# Covering the aromatic sheet of a bacterial cupin with two helices

## The surface under the binder

The binder covers a greasy face of the target, where strands display tryptophan, phenylalanine, valine and leucine side chains. Loop residues from the start of the target chain border this face on one side, and an acidic residue at the chain's end borders it on another. The target is a cupin type-2 domain-containing protein from bacteria; cupins are known for their compact beta-barrel fold.

Target sequence: MKNLFDKKNIDWSKEISEILATGSNVRVERIVSTGQSSPKDFWYDQEEFEWVCVIQGEGIIDWADGARRTLKVGDWVLISPHEKHRVSSTTKEPPCIWLAFFWKE

Starting binder, an 87-residue minibinder: GSDAEEAKALIRSMVEIAKELLKEVIGDDDDNTVTVEFDDEDGEVTIEMNTSSDNEAAKILFEAMSALFAQLLARYRARKAADDEDG

Co-folded model of the target and the binder:
Amino acid sequence: MKNLFDKKNIDWSKEISEILATGSNVRVERIVSTGQSSPKDFWYDQEEFEWVCVIQGEGIIDWADGARRTLKVGDWVLISPHEKHRVSSTTKEPPCIWLAFFWKE
Amino acid sequence: GSDAEEAKALIRSMVEIAKELLKEVIGDDDDNTVTVEFDDEDGEVTIEMNTSSDNEAAKILFEAMSALFAQLLARYRARKAADDEDG
């Protein structure tokens, strides 16, 4: 892969996740969304810290406490373990590409 | 406890990953360099990138990764301080 922003492995019907790297208690995923969002009433509740950045398109993350962040290219958030969150919107054209680091402490 | 040593191992893994990702984005040639280093004794991360090309994608990634390491270091230092107090 010569460029993380170069768009291989796009499936216009579903979100595709690719593991880019793994290390001691860490994995890095490149996630391509083409308009997909979390199912209604679904909330992630995960064991890992997640640092996630949008590198193409835009995505919206909602937290269960009512907080909302619209992430544009270069924007990032840090999600702590058990922070309930969901993806409420992603762009389709251009696809929304996330770079996510997941780790445990 | 051993949380500080686990935190160091995590930071080292992320340093290697970040270095590889940035190199993939900017290319690995004479005009493009990436340094990502963790100083175990000082608990500091150095992240530097030099590129002669107009590579906006690389600049965006570099700034985001710098922010990531700032978060990781803050967490590492908080865990180390907690361990010292519990000793």
């Amino acid at each position: 892969m010569k460029n993380l922003f170069d768009k291989k492995n796009i499936d216009w019907s579903k979100e595709i996740s690719e593991i880019l790297a793994t290390g001691s208690n860490v994995r890095v995923e490149r996630i391509v969304s083409t308009g997909q969002s979390s199912p209604k009433d679904f909330w992630y509740d995960q064991e890992e810290f997640e640092w996630v950045c949008v590198i193409q398109g835009e995505g919206i993350i909602d937290w269960a406490d009512g907080a909302r962040r619209t992430l544009k290219v270069g924007d990032w958030v840090l999600i702590s373990p058990h922070e309930k969150h969901r993806v409420s919107s992603t762009t389709k054209e251009p696809p929304c590409i996330w770079l996510a680091f997941f780790w445990k402490e | 406890g051993s949380d500080a040593e686990e935190a160091k191992a995590l930071i080292r893994s992320m340093v290697e990953i970040a270095k590889e990702l940035l190199k993939e984005v900017i290319g690995d040639d004479d005009d493009n360099t990436v340094t990502v280093e963790f100083d175990d004794e000082d608990g500091e991360v150095t992240i530097e990138m030099n590129t002669s090309s107009d590579n906006e994608a690389a600049k965006i990634l570099f700034e985001a990764m710098s922010a990531l390491f700032a978060q990781l270091l803050a967490r590492y230092r908080a865990r180390k301080a907690a361990d010292d107090e519990d000793g």

Two binder helices did the covering. Helix 1 laid Leu10, Met14 and Ile17 along target residues Val26, Val28, Phe101 and Trp103. Helix 2 set Leu68 among Trp51, Phe101 and Trp103, with Gln71 against Trp76. At the edge, binder Arg75 and Arg79 both formed salt bridges with target Glu105. Near the target's N-terminus, binder Val25, Ala57 and Leu61 met Leu4 and Phe5.

Both the structures and the outcomes below were computed by modelling the complex and judging its interface; nothing was measured. Each mutant is compared with the template, meaning the best design up to that point.

## The two helices and their rims

The mutant V25I/R79L changed both ends of the interface. In the template, Val25 on helix 1 rested against target Leu4, while Arg79 on helix 2 touched Glu105 and formed a salt bridge with it. The mutant scored far below the template, which was kept. Its predicted complex was too uncertain for new contacts to be read. Leucine cannot pair with Glu105's charge, which may have contributed.

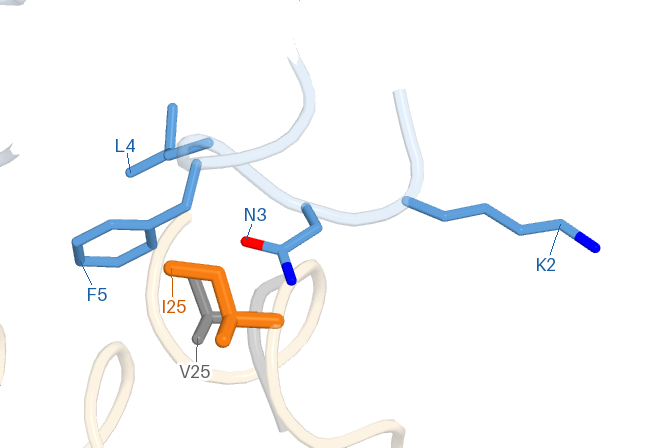
V25I, with the old side chain in gray, the new one in orange and target residues Lys2, Asn3, Leu4 and Phe5 in blue; the variant is laid onto the earlier design's pose. These views use one predicted model apiece and draw its polar contacts as dashes; the text goes by what most predictions agree on, which may be fewer bonds.

A57I/L68W altered two helix 2 positions. Ala57 had touched target Phe5, and Leu68 had sat among Trp51, Phe101 and Trp103. This mutant also scored far below the template, so neither substitution was carried forward. No trustworthy arrangement emerged. One plausible reason is size: tryptophan is much bulkier than leucine, and position 68 was already surrounded by large aromatic rings.

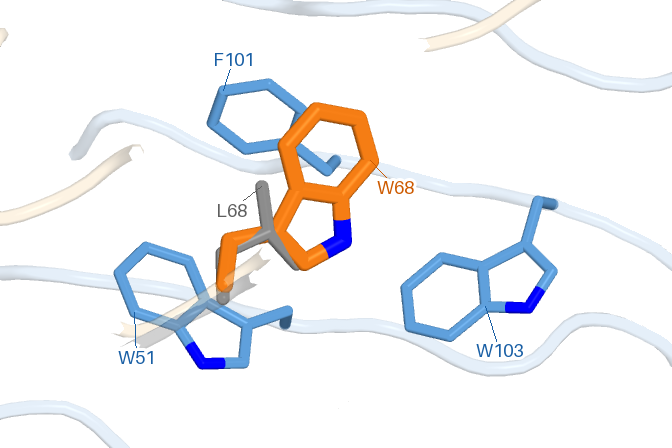
L68W beside target residues Trp51, Phe101 and Trp103.

In E24D/R79E, the first substitution shortened an acidic side chain on helix 1 that made only slight contact with target Met1 and Lys2. The second replaced Arg79, the salt-bridge partner of Glu105. The result fell far below the template, which stayed in place. The model again gave no reliable contacts. Glutamate at 79 would put a negative charge near the negative Glu105, a likely source of repulsion.

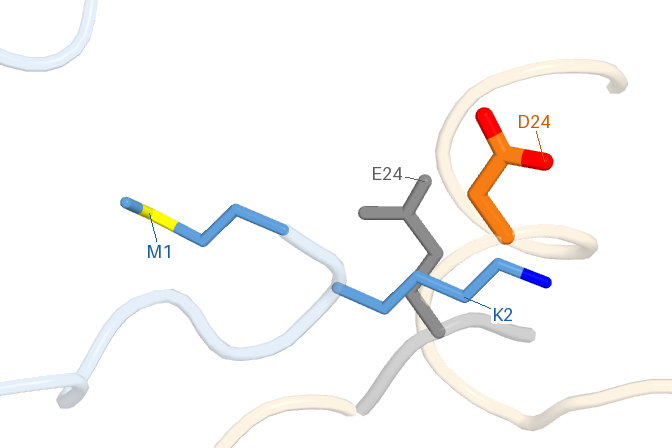
E24D near target residues Met1 and Lys2.

L10I/L68P touched both helices. Leu10 had rested on target Val26 and Trp103, and Leu68 on Trp51, Phe101 and Trp103. The mutant scored far below the template and was dropped, its predicted pose too unsure to interpret. Proline commonly disrupts helices, so L68P may have disturbed helix 2 itself, although the pair was never separated.

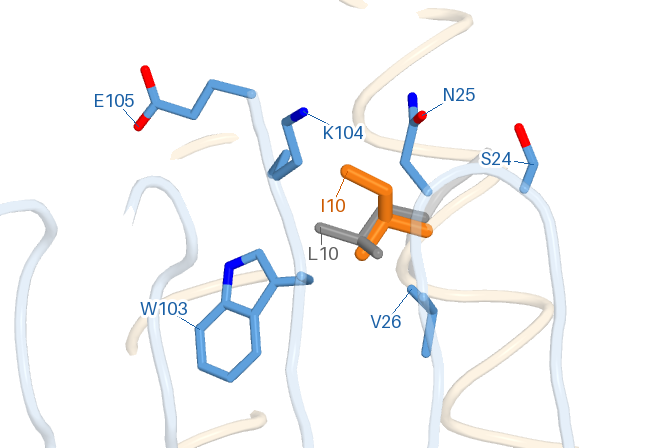
L10I near target residues Ser24, Asn25, Val26, Trp103, Lys104 and Glu105.

## The Trp76 side and the Glu105 edge

Q71M/R75K changed neighbouring contacts on helix 2. Gln71 had lain against target Trp76; Arg75 had touched Phe49 and Glu105 and held a salt bridge with the latter. The mutant scored far below the template, which remained unchanged. Met71 now met Leu78 and Trp103, but Lys75 made only slight contact with Phe49, Leu78 and Glu105, and Leu68 lost Trp103. The missing salt bridge probably hurt. Lysine is also positive, so charge alone did not preserve Arg75's role.

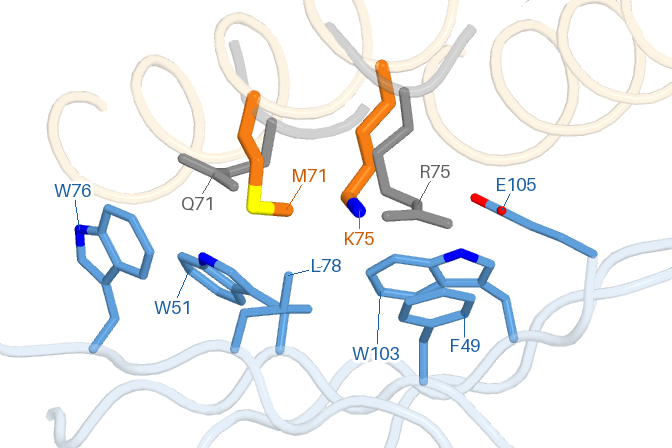
Q71M and R75K near target residues Phe49, Trp51, Trp76, Leu78, Trp103 and Glu105.

In A57V/R79K, the starting residues were Ala57, against target Phe5, and Arg79, in contact and salt-bridged with Glu105. The mutant scored below the template, which was retained. Val57 reached both Leu4 and Phe5, and Lys79 kept the salt bridge but lost the broader contact around it. Leu21 also let go of Phe101. That thinner contact at 79 may have contributed, but the pair leaves the cause open.

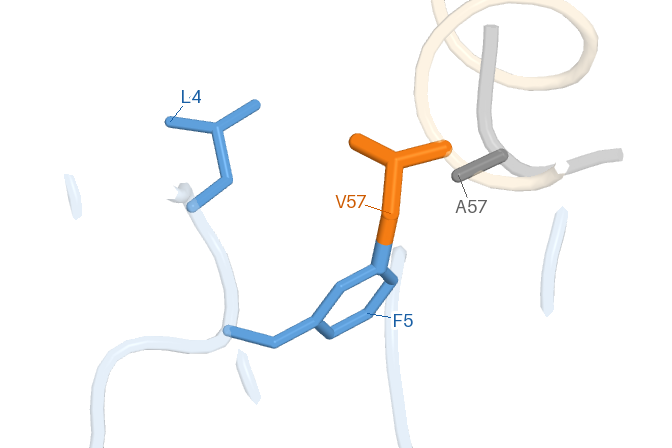
A57V beside target residues Leu4 and Phe5.

## Helix 1, from the N-terminal loop to Val26

E6R/E24D placed two substitutions on helix 1. Glu6 had no lasting contact with the target, and Glu24 only grazed Met1 and Lys2. The mutant scored above the template and became the new one, carrying Arg6 and Asp24 forward. Yet Arg6 still had no lasting contact, and Asp24 made the same slight ones. Elsewhere, Leu21 lost Phe101, Val25 lost Leu4 and Arg75 lost its packing against Glu105. The contacts do not explain the gain.

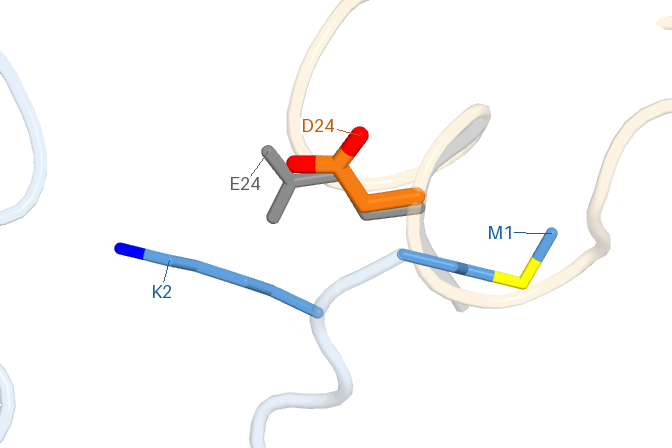
E24D near target residues Met1 and Lys2.

S13V/R79Y began from Ser13, which touched target Gly23 and whose side chain hydrogen-bonded to the backbone of Ser24, and from Arg79, salt-bridged to Glu105. It scored far below the template, so Arg6 and Asp24 stayed without these additions. Val13 moved its contact to Val26. Tyr79 touched Glu105 and hydrogen-bonded to it, Val25 regained Leu4, and Met65 lost Trp51. Valine's side chain cannot form the hydrogen bond that serine made, which may be part of the cost.

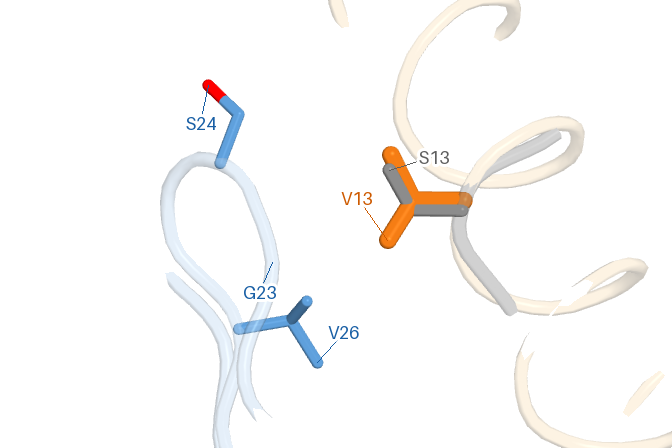
S13V near target residues Gly23, Ser24 and Val26.

V25I/A64G paired a slightly larger side chain on helix 1 with a smaller one on helix 2. Val25 had made light contact with target Lys2, Asn3 and Leu4, and Ala64 with Trp51 and Cys53. The outcome was far below the template, which was kept. Ile25 rested more firmly on Leu4, while Gly64 only brushed Trp51; Ile60 lost Phe5 and Met65 lost Trp51. Glycine tends to loosen helices, so A64G is a reasonable suspect, though not an isolated one.

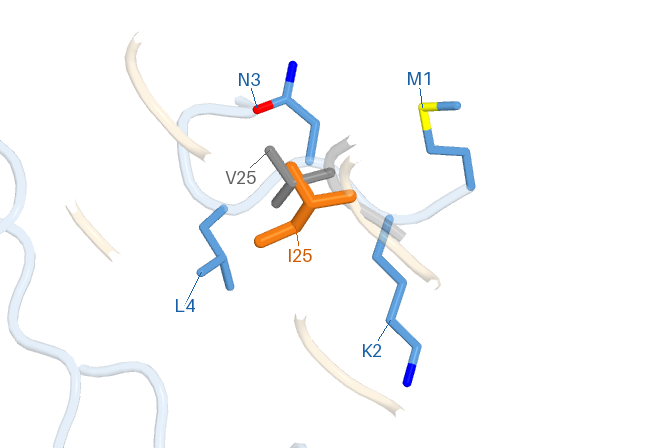
V25I near target residues Met1, Lys2, Asn3 and Leu4.

L10N/M14F changed two residues facing the sheet. Leu10 had touched target Val26 and Trp103; Met14 had touched Val26, Phe101 and Trp103. The mutant scored above the template and replaced it, so Asn10 and Phe14 were carried forward. Asn10 kept Val26, and its side chain hydrogen-bonded to the backbone of Lys104. Phe14 held Met14's contacts and added Val28. Arg6 now reached Glu105, while Ile17 lost Phe101. A broad aromatic ring suits this greasy surface, but the two substitutions cannot be credited separately.

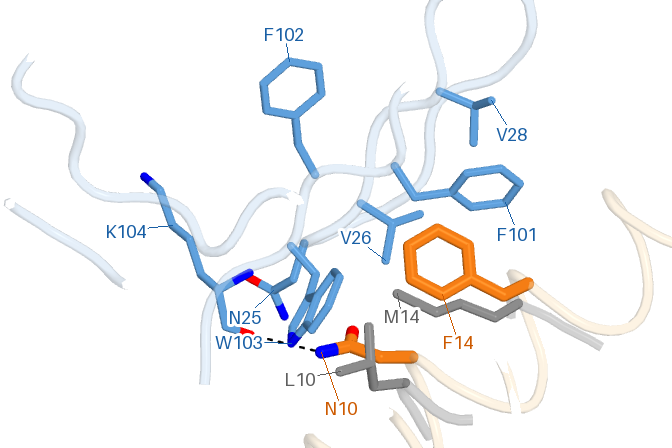
M14F and L10N near target residues Asn25, Val26, Val28, Phe101, Phe102, Trp103 and Lys104.

## Around Trp51, Phe101 and Phe5

E41D/Q71T combined a binder loop residue, Glu41, which had no lasting target contact, with Gln71, which lay against target Trp51 and Trp76. It scored level with the template, which was not replaced. Asp41 remained away from the interface. Thr71 kept Trp51, hydrogen-bonded to it and exchanged Trp76 for Leu78, while Val25 lost Phe5 and Met65 lost Trp51. The new polar contact may have offset some of these losses.

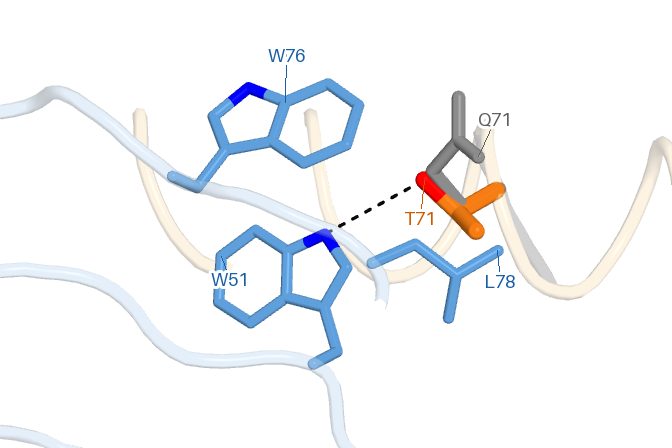
Q71T near target residues Trp51, Trp76 and Leu78.

R6E/F14N returned position 6 to glutamate and placed asparagine at 14. Arg6 had been in contact with target Glu105, and Phe14 with Val26, Val28, Phe101 and Trp103. The mutant scored far below the template, which kept both residues. Its predicted complex gave no dependable contacts. Asparagine is smaller and more polar than phenylalanine, a likely poor match for that hydrophobic cluster, though Glu6 may have contributed too.

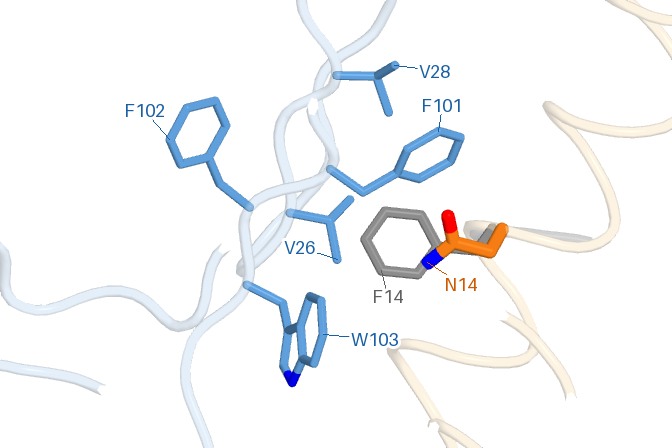
F14N near target residues Val26, Val28, Phe101, Phe102 and Trp103, with the variant laid onto the earlier design's pose.

V25Q/A57E put polar side chains at two positions that both touched target Phe5. The score was level with the template, which carried on unchanged. Gln25 kept Phe5, hydrogen-bonded to Asn3 and used its side chain to hydrogen-bond to the backbone of Leu4. Glu57 also kept Phe5. These polar links probably helped compensate for the loss of greasy character at 25.

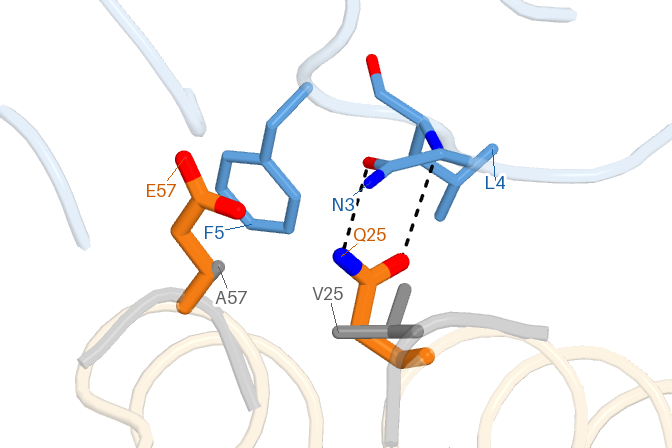
V25Q and A57E near target residues Asn3, Leu4 and Phe5.

Q71F/R75Y introduced two aromatic residues. Gln71 had touched target Trp51 and Trp76; Arg75 had covered Phe49 and formed a salt bridge with Glu105. The mutant scored below the template and was not adopted. Phe71 shifted to Leu78 and Trp103, and Tyr75 kept only Phe49. Asn10 and Leu68 gained Trp103 and Ala64 gained Trp51, while Ile60 lost Phe5 and Met65 lost Trp51. Tyrosine lacks arginine's positive charge, so losing the salt bridge probably outweighed some of the new contacts.

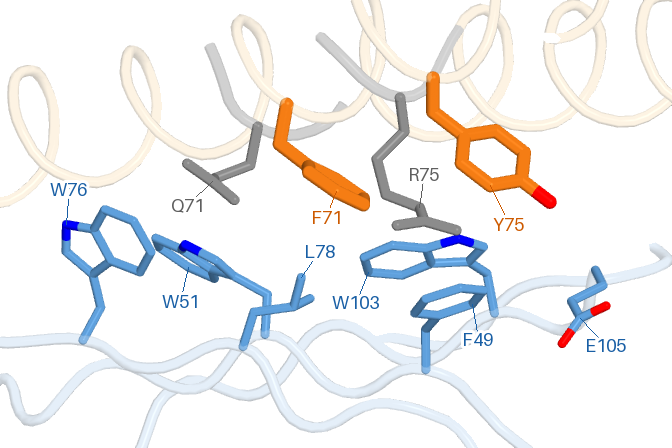
Q71F and R75Y near target residues Phe49, Trp51, Trp76, Leu78, Trp103 and Glu105.

## The central contacts and the charged edges

R6V/L68I replaced Arg6, in contact with target Glu105, and Leu68, in contact with Trp51 and Phe101. It scored far below the template, which was retained. Val6 still touched Glu105. Ile68 kept its partners and added Trp103, and both Ala64 and Ala67 gained Trp51. Against that, Phe14 lost Val28, Leu21 lost Leu4 and Val25 lost Phe5. Valine offers no positive charge to Glu105, which may explain part of the drop.

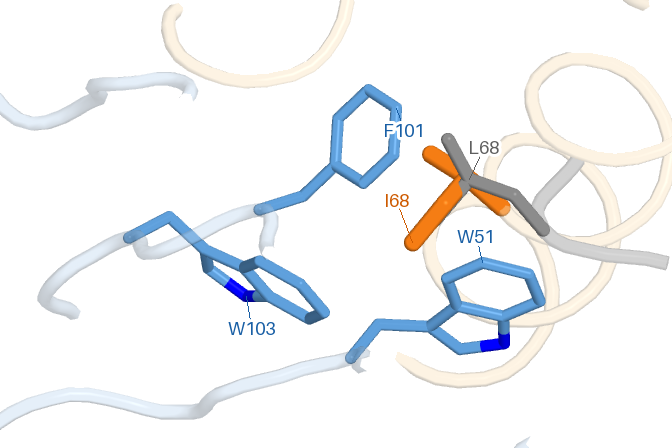
L68I near target residues Trp51, Phe101 and Trp103.

A57E/L72V revisited Ala57, against target Phe5, and trimmed Leu72, against Trp103. The mutant scored level with the template, which stayed as it was. Glu57 and Val72 each kept the original partner. Ile17 gained Phe101 and Arg75 gained packing against Glu105, while Phe14 lost Val28. The preserved contacts fit the unchanged outcome.

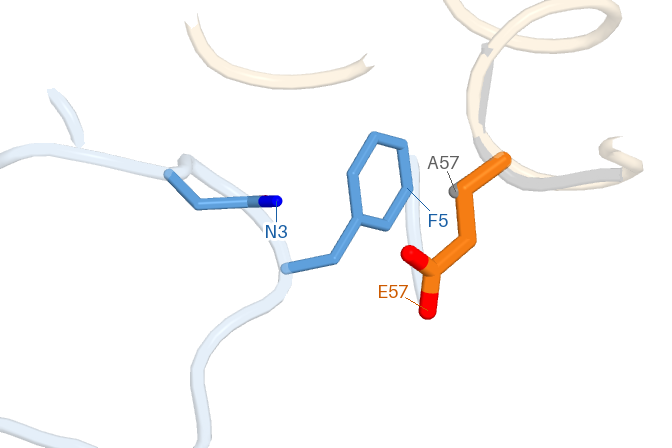
A57E near target residues Asn3 and Phe5.

D24Y/A57Y placed tyrosine on each helix. Asp24 had touched target Met1 and Lys2, its side chain hydrogen-bonding to the backbone of Lys2; Ala57 had touched Phe5. The mutant scored below the template, and neither tyrosine was kept. Tyr24 contacted Met1, Lys2 and Asn3 and hydrogen-bonded to the backbone of Asn3, while Tyr57 stayed on Phe5. Losing aspartate's negative charge beside Lys2 may have mattered more than the added contact.

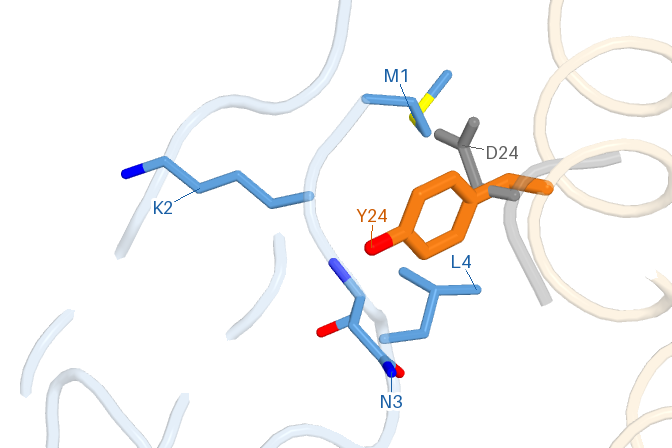
D24Y near target residues Met1, Lys2, Asn3 and Leu4.

L21A/R75H affected Leu21, which rested on target Leu4, and Arg75, which covered Phe49 and was salt-bridged to Glu105. It scored far below the template, which was left intact. Ala21 had no lasting target contact, and His75 kept Phe49 without the salt bridge. Asn10 gained Trp103, and Ala64 and Ala67 gained Trp51; Val25 lost Phe5 and Met65 lost Trp51. Alanine's small side chain probably left Leu4 less covered, alongside the loss at Glu105.

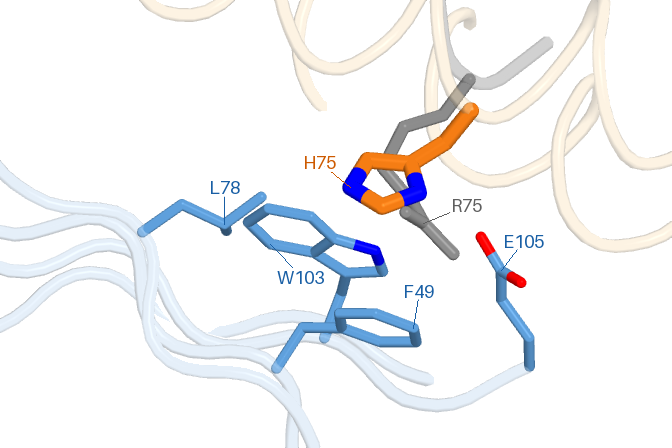
R75H near target residues Phe49, Leu78, Trp103 and Glu105.

## What this target wants from a binder

The overall best design was the L10N/M14F mutant built on E6R/E24D. It was predicted to be far better than the starting binder, with a confidently modelled interface.

Final binder sequence: GSDAERAKANIRSFVEIAKELLKDVIGDDDDNTVTVEFDDEDGEVTIEMNTSSDNEAAKILFEAMSALFAQLLARYRARKAADDEDG

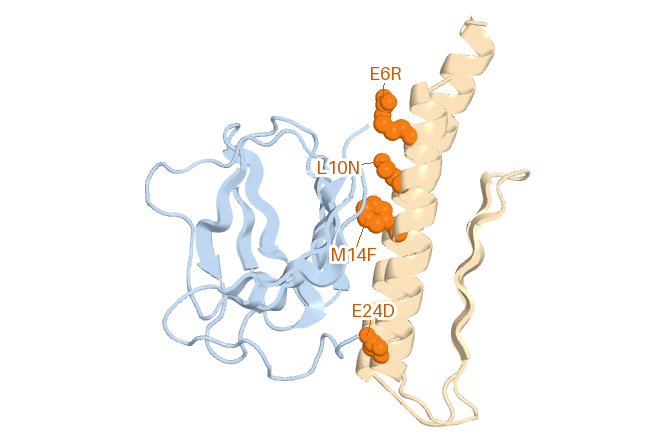
The whole final complex, with the target in pale blue, the binder in pale orange and the side chains that differ from the start as orange spheres.

The predictions favor a large hydrophobic side chain at binder position 14, over target Val26, Val28, Phe101 and Trp103. Phenylalanine was part of a gain there, and asparagine part of a large loss. At position 10, asparagine can join the edge of this cluster while hydrogen-bonding to the backbone of Lys104, though its benefit was never separated from that of Phe14.

On helix 2, leucine at 68 remains the favored choice between Trp51 and Phe101. Tryptophan, proline and isoleucine all appeared in mutants that scored far lower, each with a partner substitution that clouds the blame. Leucine at 21 also looks worth keeping for Leu4, while valine at 72 appears to be an acceptable stand-in for leucine against Trp103.

Target Glu105 calls for positive charge. Arginine at 75 is the best-supported choice, since lysine, tyrosine and histidine all lost its salt bridge in lower-scoring mutants. Arginine at 6 is favored over glutamate or valine, again with paired changes in every test. Every replacement of Arg79 also accompanied a lower score, but those tests preceded Asn10 and Phe14, and Arg79 has no lasting target contact in the final model. Its present importance is therefore uncertain.

Near the target's N-terminus, aspartate at 24 suits Lys2 better than tyrosine did in its paired test. Positions 25 and 57 tolerate some polarity: glutamine at 25 and glutamate at 57 held the score level, whereas isoleucine at 25 and isoleucine, valine or tyrosine at 57 came with losses. At 71, threonine was tolerated alongside E41D, while methionine and phenylalanine appeared only with damaging changes at 75 and remain unresolved.

Overall, the predictions favor greasy side chains over the aromatic centre, positive charge beside Glu105 and modest polar contacts at the rim. They advise against removing the Arg75 salt bridge, placing polar residues at 14, or assuming that a larger side chain or an extra contact will improve predicted binding.